Target, large ribosomal subunit protein bL21 from Pectobacterium carotovorum subsp. carotovorum: MYAVFQSGGKQHRVSEGQTVRLEKLDIATGEAVEFDQVLMVANGEEIKIGVPFVDGGKIKAEVVAHGRGEKVKIVKFRRRKHYRKQAGHRQWFTDVKITGISA

Starting nanobody (VHH): EVQLVESGGGLVQPGGSLRLSCAASGRIDDDYTMGWFRQAPGKGRELVASIWSEIGITYYPDSVEGRFTISRDNAKRMVYLQMNSLRAEDTAVYYCAAFVRISPSTSKSYWGQGTQVTVSS

Modelled complex:
Amino acid sequence: MYAVFQSGGKQHRVSEGQTVRLEKLDIATGEAVEFDQVLMVANGEEIKIGVPFVDGGKIKAEVVAHGRGEKVKIVKFRRRKHYRKQAGHRQWFTDVKITGISA
Amino acid sequence: EVQLVESGGGLVQPGGSLRLSCAASGRIDDDYTMGWFRQAPGKGRELVASIWSEIGITYYPDSVEGRFTISRDNAKRMVYLQMNSLRAEDTAVYYCAAFVRISPSTSKSYWGQGTQVTVSS
Repeated sequence: MYAVFQSGGKQHRVSEGQTVRLEKLDIATGEAVEFDQVLMVANGEEIKIGVPFVDGGKIKAEVVAHGRGEKVKIVKFRRRKHYRKQAGHRQWFTDVKITGISA
Repeated sequence: EVQLVESGGGLVQPGGSLRLSCAASGRIDDDYTMGWFRQAPGKGRELVASIWSEIGITYYPDSVEGRFTISRDNAKRMVYLQMNSLRAEDTAVYYCAAFVRISPSTSKSYWGQGTQVTVSS
């Protein structure tokens, strides 16, 4: 069983028990969160597609971590290198564990 | 009361392209959701592209992202699936589906008959 839901302007395919990285949510670690912008739910061959969202569709999750993604540094390396040069931008994220899918 | 007819399937070599078409007839509002699904022998049906026209969103699973493109021509009541860089694992029967709101709390699905796509050397 899997679902596709929208969070932070992005779509995520998830199954129960999966940890997924989302755009930052303002919800404390350890707290439950529900997502109702569920675009589809698939349970074997039984597929529910939203118009635009699945009626009664919910993704239940628990916030497991917050953080800031690390961008690959572009460092011009010479025979020696002793200073740091900041490069790129990092995006904040929230990891959630999917605890339930219902529709 | 909605009928869907797929076309454009066939035999193609790996790396090739196909464009599937889905003609819709009957009463369909402009805010419906369309999807392309596929089913390979011995496997379950899987979504490969969908378009939620009401909110302007498309979705593709990782297996086809960057290779497949869904598009819609409302004037012709057509939905297309452009499939590029085809691989052997894309071999399946492809189905067009429409999901239509029939009341504030109820939607209904309509499915085409399927069109075979075979990717083989």

The site comprised target strand residues Y2, V4, Q6, Q11, R13, L39, M40, I47 and I49, and loop residues E45, G50, V51, P52, F53 and D55. The starting nanobody met it with all three CDRs and with framework residues F37 and L47. Numbering runs sequentially along each chain, without an antibody scheme. All structures, and all verdicts on whether binding rose, fell or held, came from computation rather than measurement.

## Variant 1: T33N/T106I

In the binder's CDR1, T33 lay against target I49 and hydrogen-bonded to the backbone of G50, while T106 in CDR3 only grazed target D55. With T33N/T106I, the nanobody was predicted to bind more weakly, and the starting design was kept. No reliable binding geometry emerged, and the effects of the two changes could not be separated.

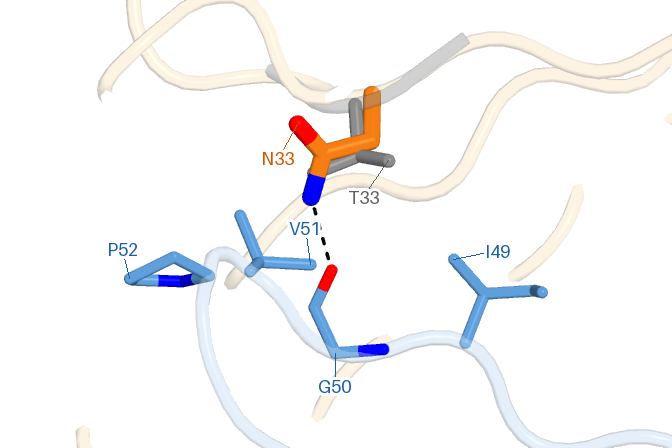
T33N near target I49, G50, V51 and P52, with the old side chain gray, the new one orange and target residues blue. These views use one predicted model apiece and draw its polar contacts as dashes; a bond that most other predictions lack is treated as absent in the text.

## Variant 2: W52D/F99Q

W52D/F99Q replaced two binder aromatics. W52 in CDR2 packed against target L39 and P52 and hydrogen-bonded to the backbone at G50 and P52; F99 in CDR3 rested on target I49. The pair was predicted to be severely damaging and was dropped. The model could not place the binder with confidence, plausibly because polar side chains were a poor match for this nonpolar surface.

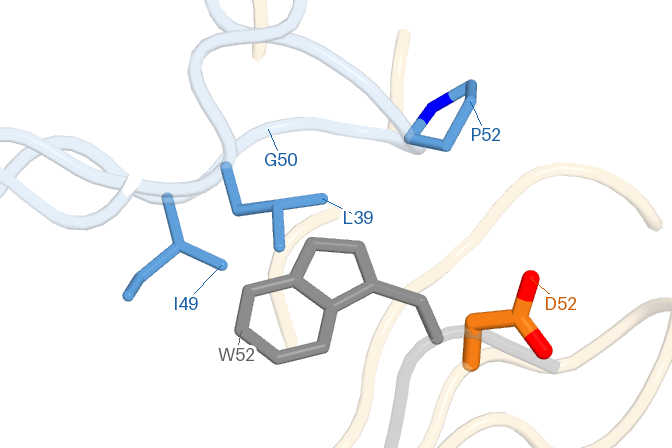
W52D near target L39, I49, G50 and P52, with the variant overlaid on the earlier design's pose.

## Variant 3: W52I

W52I changed only the binder tryptophan that contacted target L39, G50 and P52. It came out far behind the starting design in the prediction and was discarded. Its placement was uncertain. Isoleucine is hydrophobic but lacks the broad ring and indole NH, so nonpolar character alone seemed insufficient here.

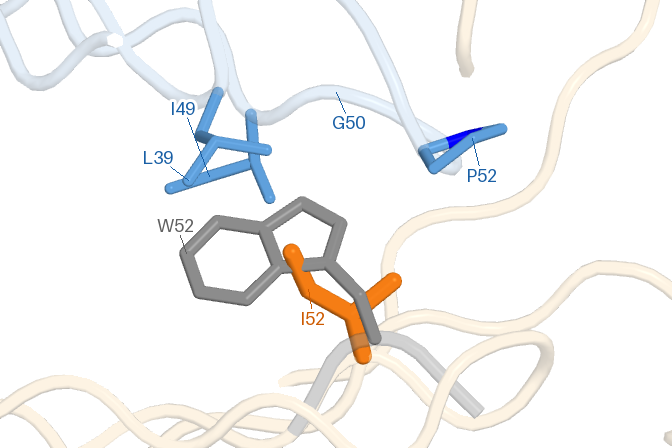
W52I beside target L39, I49, G50 and P52.

## Variant 4: D31K

D31K reversed the charge of a CDR1 residue that only brushed target V51. The variant was predicted to bind more tightly and became the best design so far. Binder K31 made no lasting contact with the target, so contacts did not explain the gain. Longer-range electrostatics may have contributed, since the site includes acidic residues.

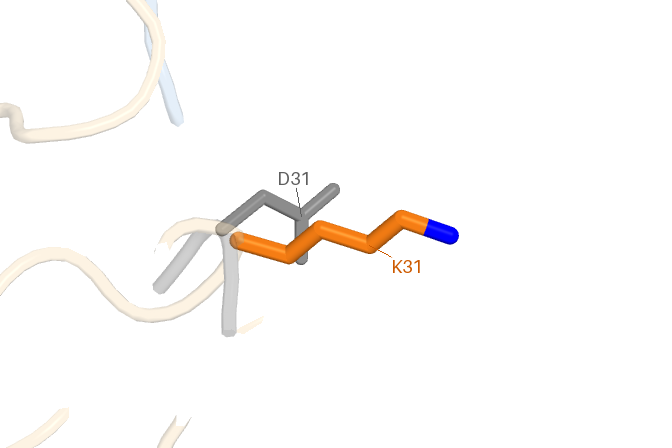
D31K, with no target residue near enough to be drawn.

## Variant 5: W52I

W52I was next made in the K31 design, where the tryptophan lay against target L39, I49 and P52 and hydrogen-bonded to the G50 and P52 backbone. The prediction put it behind, and W52 stayed. Of those target residues, I52 reached only P52, and it made neither hydrogen bond. Binder S53 picked up target V51, but binder I57 lost target L39. The smaller side chain apparently could not span the patch.

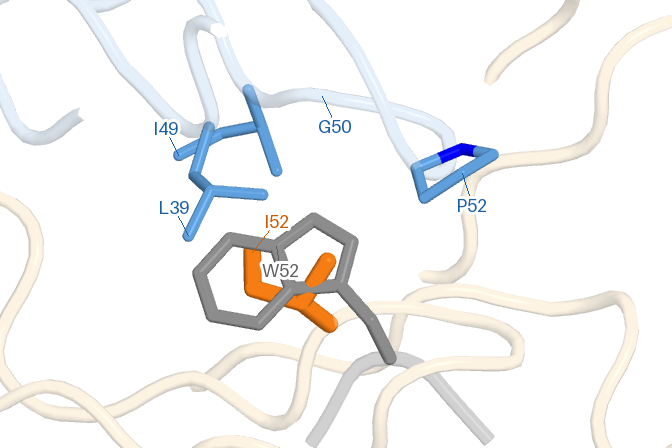
W52I in the K31 design, with target L39, I49, G50 and P52.

## Variant 6: K31R/T33S/Y59F

Before K31R/T33S/Y59F, binder K31 had no stable partner, T33 contacted target I49 and the G50 backbone, and Y59 in CDR2 leaned on target V4. Weaker binding was predicted, and none of the changes was retained. R31 also found no partner, F59 still met V4, and S33 kept the hydrogen bond but lost I49. Removing threonine's methyl group may have cost packing, although this variant did not isolate that change.

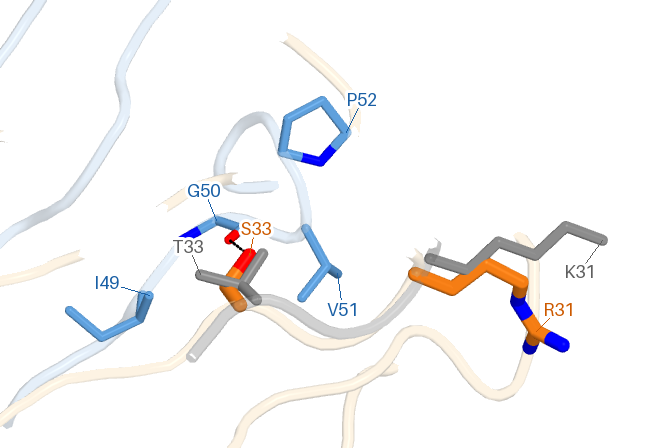
T33S and K31R, shown with target I49, G50, V51 and P52.

## Variant 7: I57F/Y59F/F99W

I57F/Y59F/F99W altered CDR2 and CDR3 together. Binder I57 had touched target Q11 and L39, Y59 had touched V4, and F99 had touched I49. The combination was predicted to be advantageous and was carried forward.

F57 added target V4 to its contacts, F59 spread across target Y2, V4, R13 and M40, and W99 stayed on target I49. Binder W52 gained target M40, binder I55 exchanged target F53 for L39, and framework D62 formed a salt bridge with target R13, while binder F37 lost target I49. Broader aromatic coverage of the strands probably helped, but no single change could be credited.

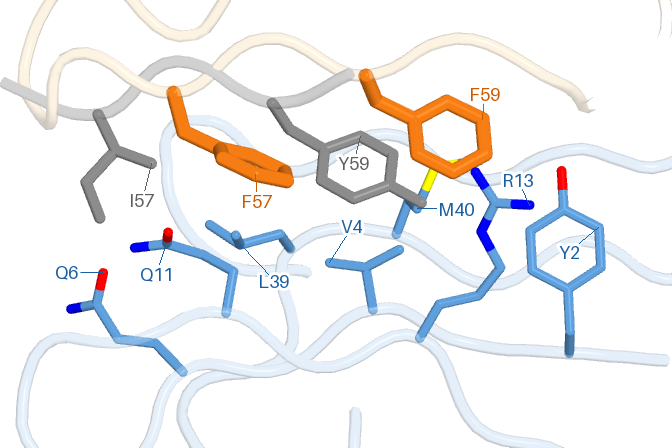
Y59F and I57F with target Y2, V4, Q6, Q11, R13, L39 and M40.

## Variant 8: I55W/F57H

In CDR2, I55 sat against target L39, and F57 covered target V4, Q11 and L39. I55W/F57H was predicted to bind much more weakly than the best design so far and was set aside. No dependable complex was obtained. Tryptophan may have crowded the interface, or the more polar histidine may have suited V4 and L39 poorly.

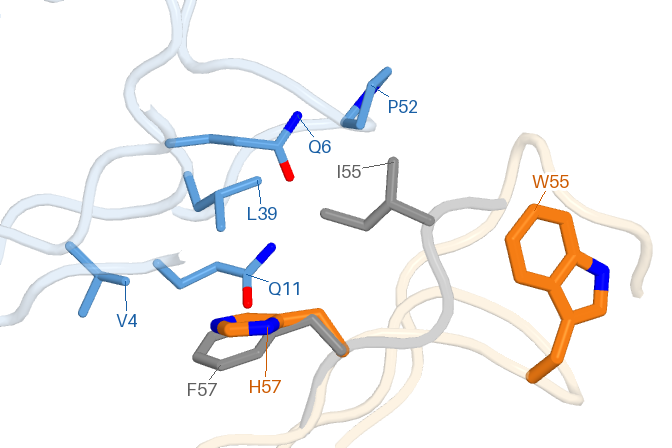
F57H and I55W superimposed on the earlier design's pose, near target V4, Q6, Q11, L39 and P52.

## Variant 9: S107I

S107I enlarged a CDR3 residue that had only marginal contact with target V51. It came out ahead in the prediction and was adopted. I107 packed against target G50 and V51, and binder R101 regained the salt bridge to target D55 seen in the starting design. The branched nonpolar side chain likely filled space beside the target loop and may have steadied CDR3.

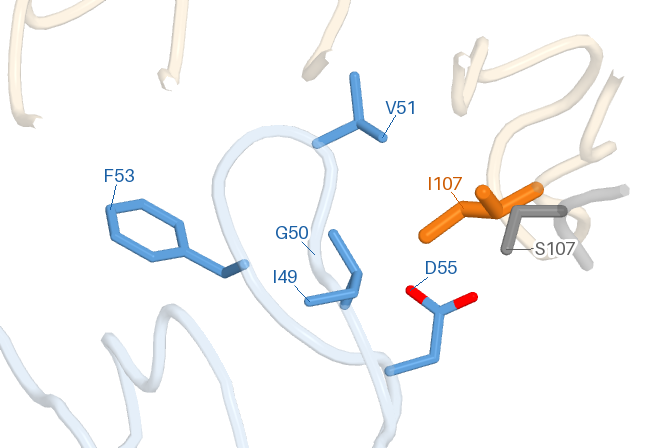
S107I next to target I49, G50, V51, F53 and D55.

## Variant 10: W52L/F57L/P104N

By now binder W52 packed on target L39, M40, I49 and P52 and hydrogen-bonded to the backbone of L39, G50 and P52. Binder F57 covered target V4, Q11 and L39, and P104 in CDR3 skimmed target D55. W52L/F57L/P104N was predicted to be highly damaging and went no further. The binder had no convincing placement. Losing the rings was a likely cause, though replacing proline could also have loosened CDR3.

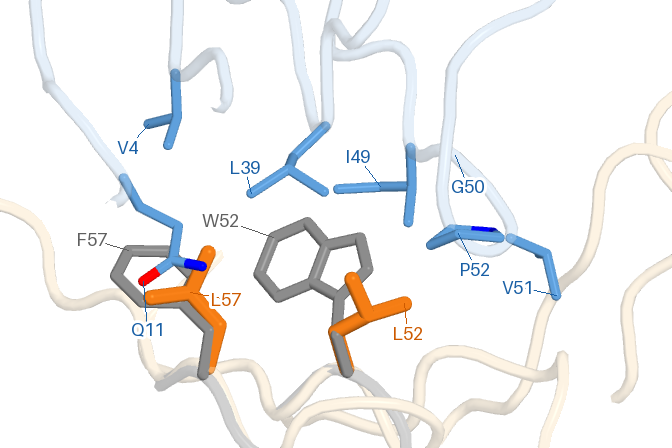
W52L and F57L overlaid on the earlier design's pose, with target V4, Q11, L39, I49, G50, V51 and P52.

## Variant 11: F59M/V100I

F59M/V100I changed the binder ring lying across target Y2, V4, R13 and M40, along with a CDR3 valine that grazed target V51. The variant fell far behind in the prediction and was not kept. Its docking was uncertain. Flexible methionine may have been a poor substitute for a flat ring, but the changes were not separated here.

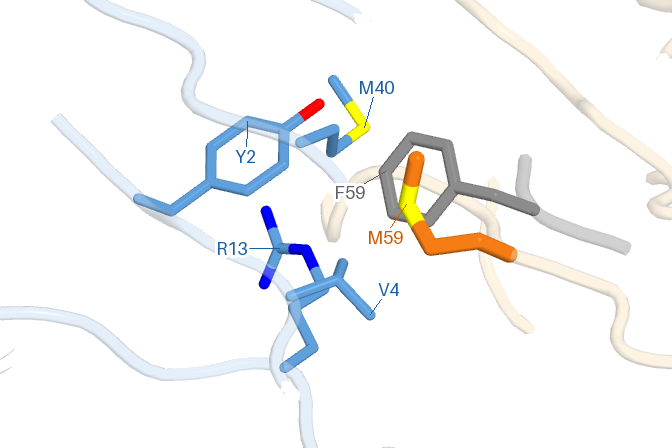
F59M with target Y2, V4, R13 and M40.

## Variant 12: T33S

T33S alone removed a methyl group from the binder residue contacting target I49 and the G50 backbone. Much weaker binding was predicted, so T33 remained. The binder shifted, leaving S33 without a steady contact. Binder W52 lost its hydrogen bonds to target L39 and P52, and binder F57 left target V4. New contacts from framework F37 to target M40 and I47, and a backbone hydrogen bond from framework R45 to target Y2, evidently did not compensate. In this background, threonine seemed to help hold the binder in position.

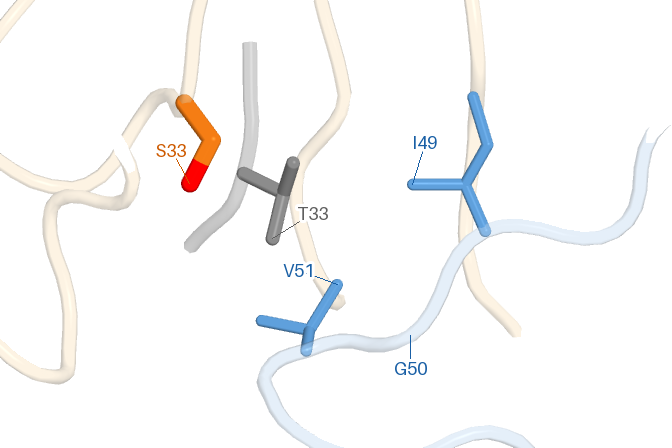
T33S beside target I49, G50 and V51.

## Variant 13: W52F/S105N/T106R

W52F/S105N/T106R changed the binder tryptophan spanning target L39, M40, I49, G50 and P52, plus two CDR3 residues at the fringe of target D55. The set was predicted to be strongly damaging and was rejected. The model gave no trustworthy arrangement. Phenylalanine lacks tryptophan's hydrogen-bond donor, but the CDR3 changes could equally have been responsible.

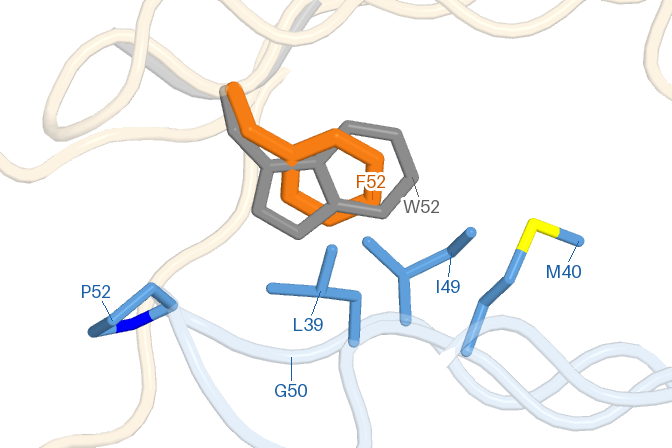
W52F superimposed on the earlier design's pose, near target L39, M40, I49, G50 and P52.

## Variant 14: T106R

T106R was then made alone, at a binder position only lightly touching target D55. It came out far behind in the prediction, and T106 was retained. No confident complex formed, despite the prospect of pairing arginine with aspartate. The old contacts did not explain this; threonine may have supported the shape of CDR3. The result also meant that variant 13 could not be blamed on W52F alone.

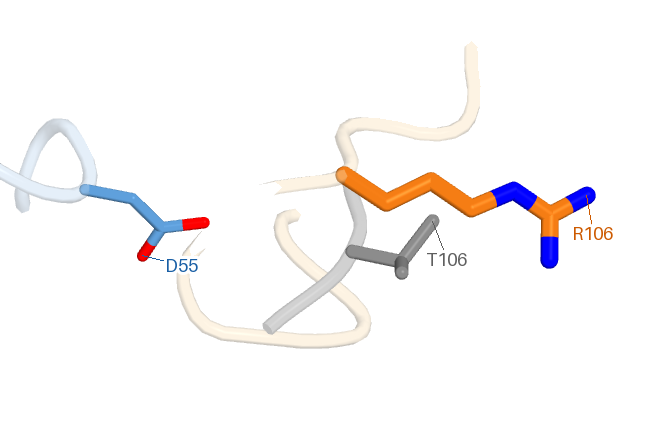
T106R near target D55, with the variant overlaid on the earlier design's pose.

## Variant 15: Y32D/T33S

Y32D/T33S changed neighboring CDR1 residues: Y32 brushed target V51, and T33 contacted target I49 and the G50 backbone. The pair was predicted to bind more tightly and became the best design so far.

D32 still only brushed V51, and S33 kept the G50 hydrogen bond without packing on I49. Binder F37 gained target I47, while binder W52 lost its hydrogen bond to target L39 and binder E54 left target P52. These contacts did not explain the gain. Since T33S alone had fared badly in the same background, D32 apparently altered how serine was accommodated, perhaps through CDR1's shape. Y32D was not tested alone.

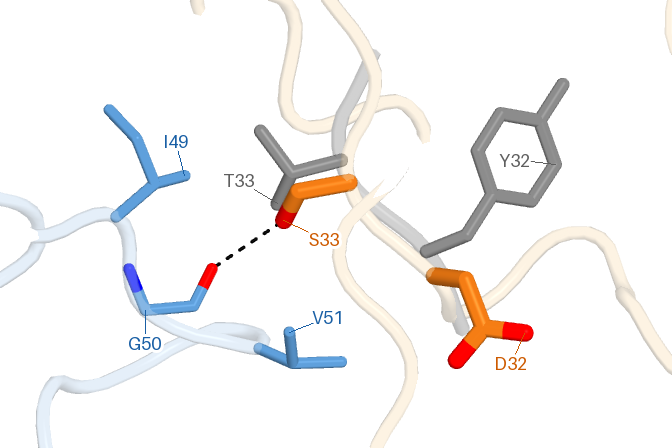
T33S and Y32D with target I49, G50 and V51.

## Variant 16: V100I

V100I slightly enlarged the CDR3 residue at the edge of target V51. It was predicted to be tolerated, with no clear benefit, and was not adopted. I100 remained peripheral, so its extra carbon apparently found little to pack against. This pointed to F59M as the likelier problem in variant 11, although the backgrounds differed.

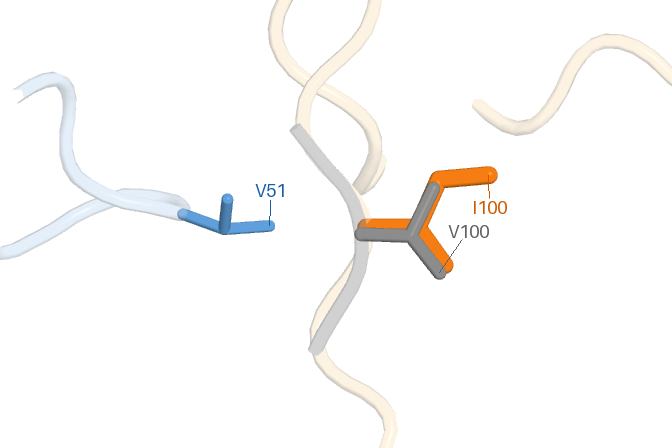
V100I beside target V51.

## Variant 17: S105I

S105I put a nonpolar side chain at a CDR3 position that skimmed target D55. Predicted binding was essentially unchanged, and S105 stayed. I105 made the same faint contact, and a charged neighbor presumably offered it little hydrophobic surface.

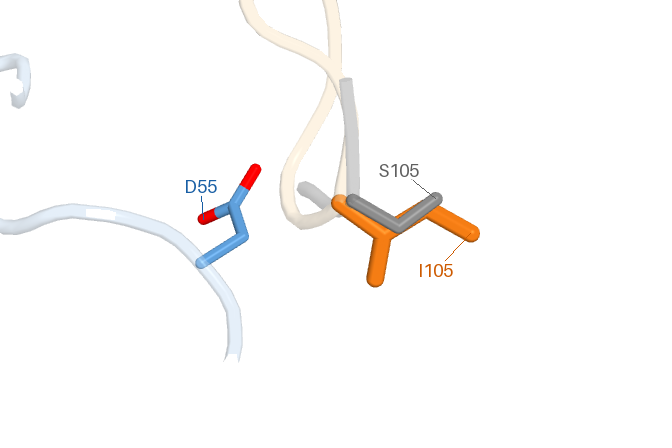
S105I beside target D55.

## Variant 18: D32E/S33K/F59K

Before D32E/S33K/F59K, binder D32 grazed target V51, S33 hydrogen-bonded to the target G50 backbone, and F59 covered target Y2, V4, R13 and M40. The variant was predicted to bind far more weakly and was discarded. It could not be placed reliably. K33 may have been too long for its space, and K59 would have put a positive charge near target R13, but neither effect was isolated.

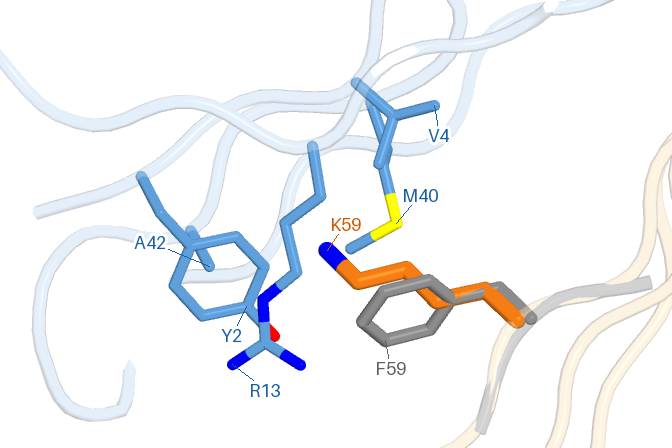
F59K overlaid on the earlier design's pose, with target Y2, V4, R13, M40 and A42.

## Final design and what the target favors

Variant 15 was the best overall, carrying D31K/Y32D/T33S/I57F/Y59F/F99W/S107I. It was predicted to bind much more tightly than the starting nanobody, with a confidently modelled interface.

Final sequence: EVQLVESGGGLVQPGGSLRLSCAASGRIDDKDSMGWFRQAPGKGRELVASIWSEIGFTFYPDSVEGRFTISRDNAKRMVYLQMNSLRAEDTAVYYCAAWVRISPSTIKSYWGQGTQVTVSS

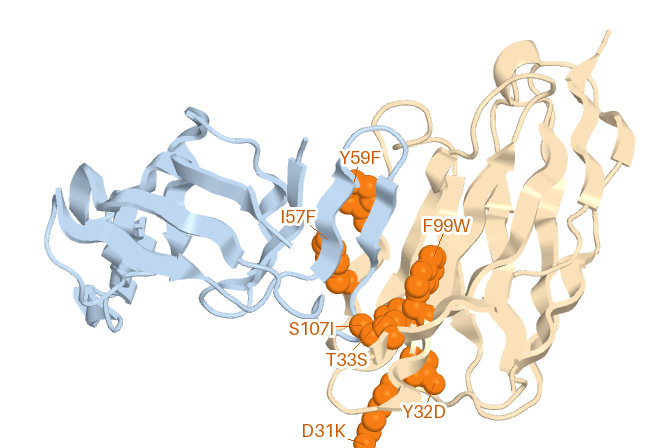
The whole final complex, with the target pale blue, the binder pale orange and side chains that differ from the start as orange spheres.

The predictions favored an aromatic CDR2 face. Binder W52 covered target L39, M40, I49 and P52 and hydrogen-bonded to the backbone of the target loop, and every variant replacing it fell behind. Binder F57 and F59 covered the strands around target V4, and binder W99 rested on target I49, although these three were adopted only as a group. Binder I55 and F37 added nonpolar contacts with target L39 and I47, respectively.

Along the target's G50–V51 loop, the predictions favored isoleucine at binder position 107 and a small hydroxyl side chain at 33, with serine coming out ahead only alongside D32. Salt bridges joined binder D62 to target R13 and binder R101 to target D55, though neither binder residue was varied. Lysine was preferred to aspartate at binder position 31 without a steady contact.

The predictions argued against smaller or polar replacements for the CDR2 rings, against T33S on its own, and against arginine at binder position 106. Added hydrophobic bulk came out ahead at position 107, where it reached the target loop, and made no clear difference at 100 or 105, where it stayed peripheral.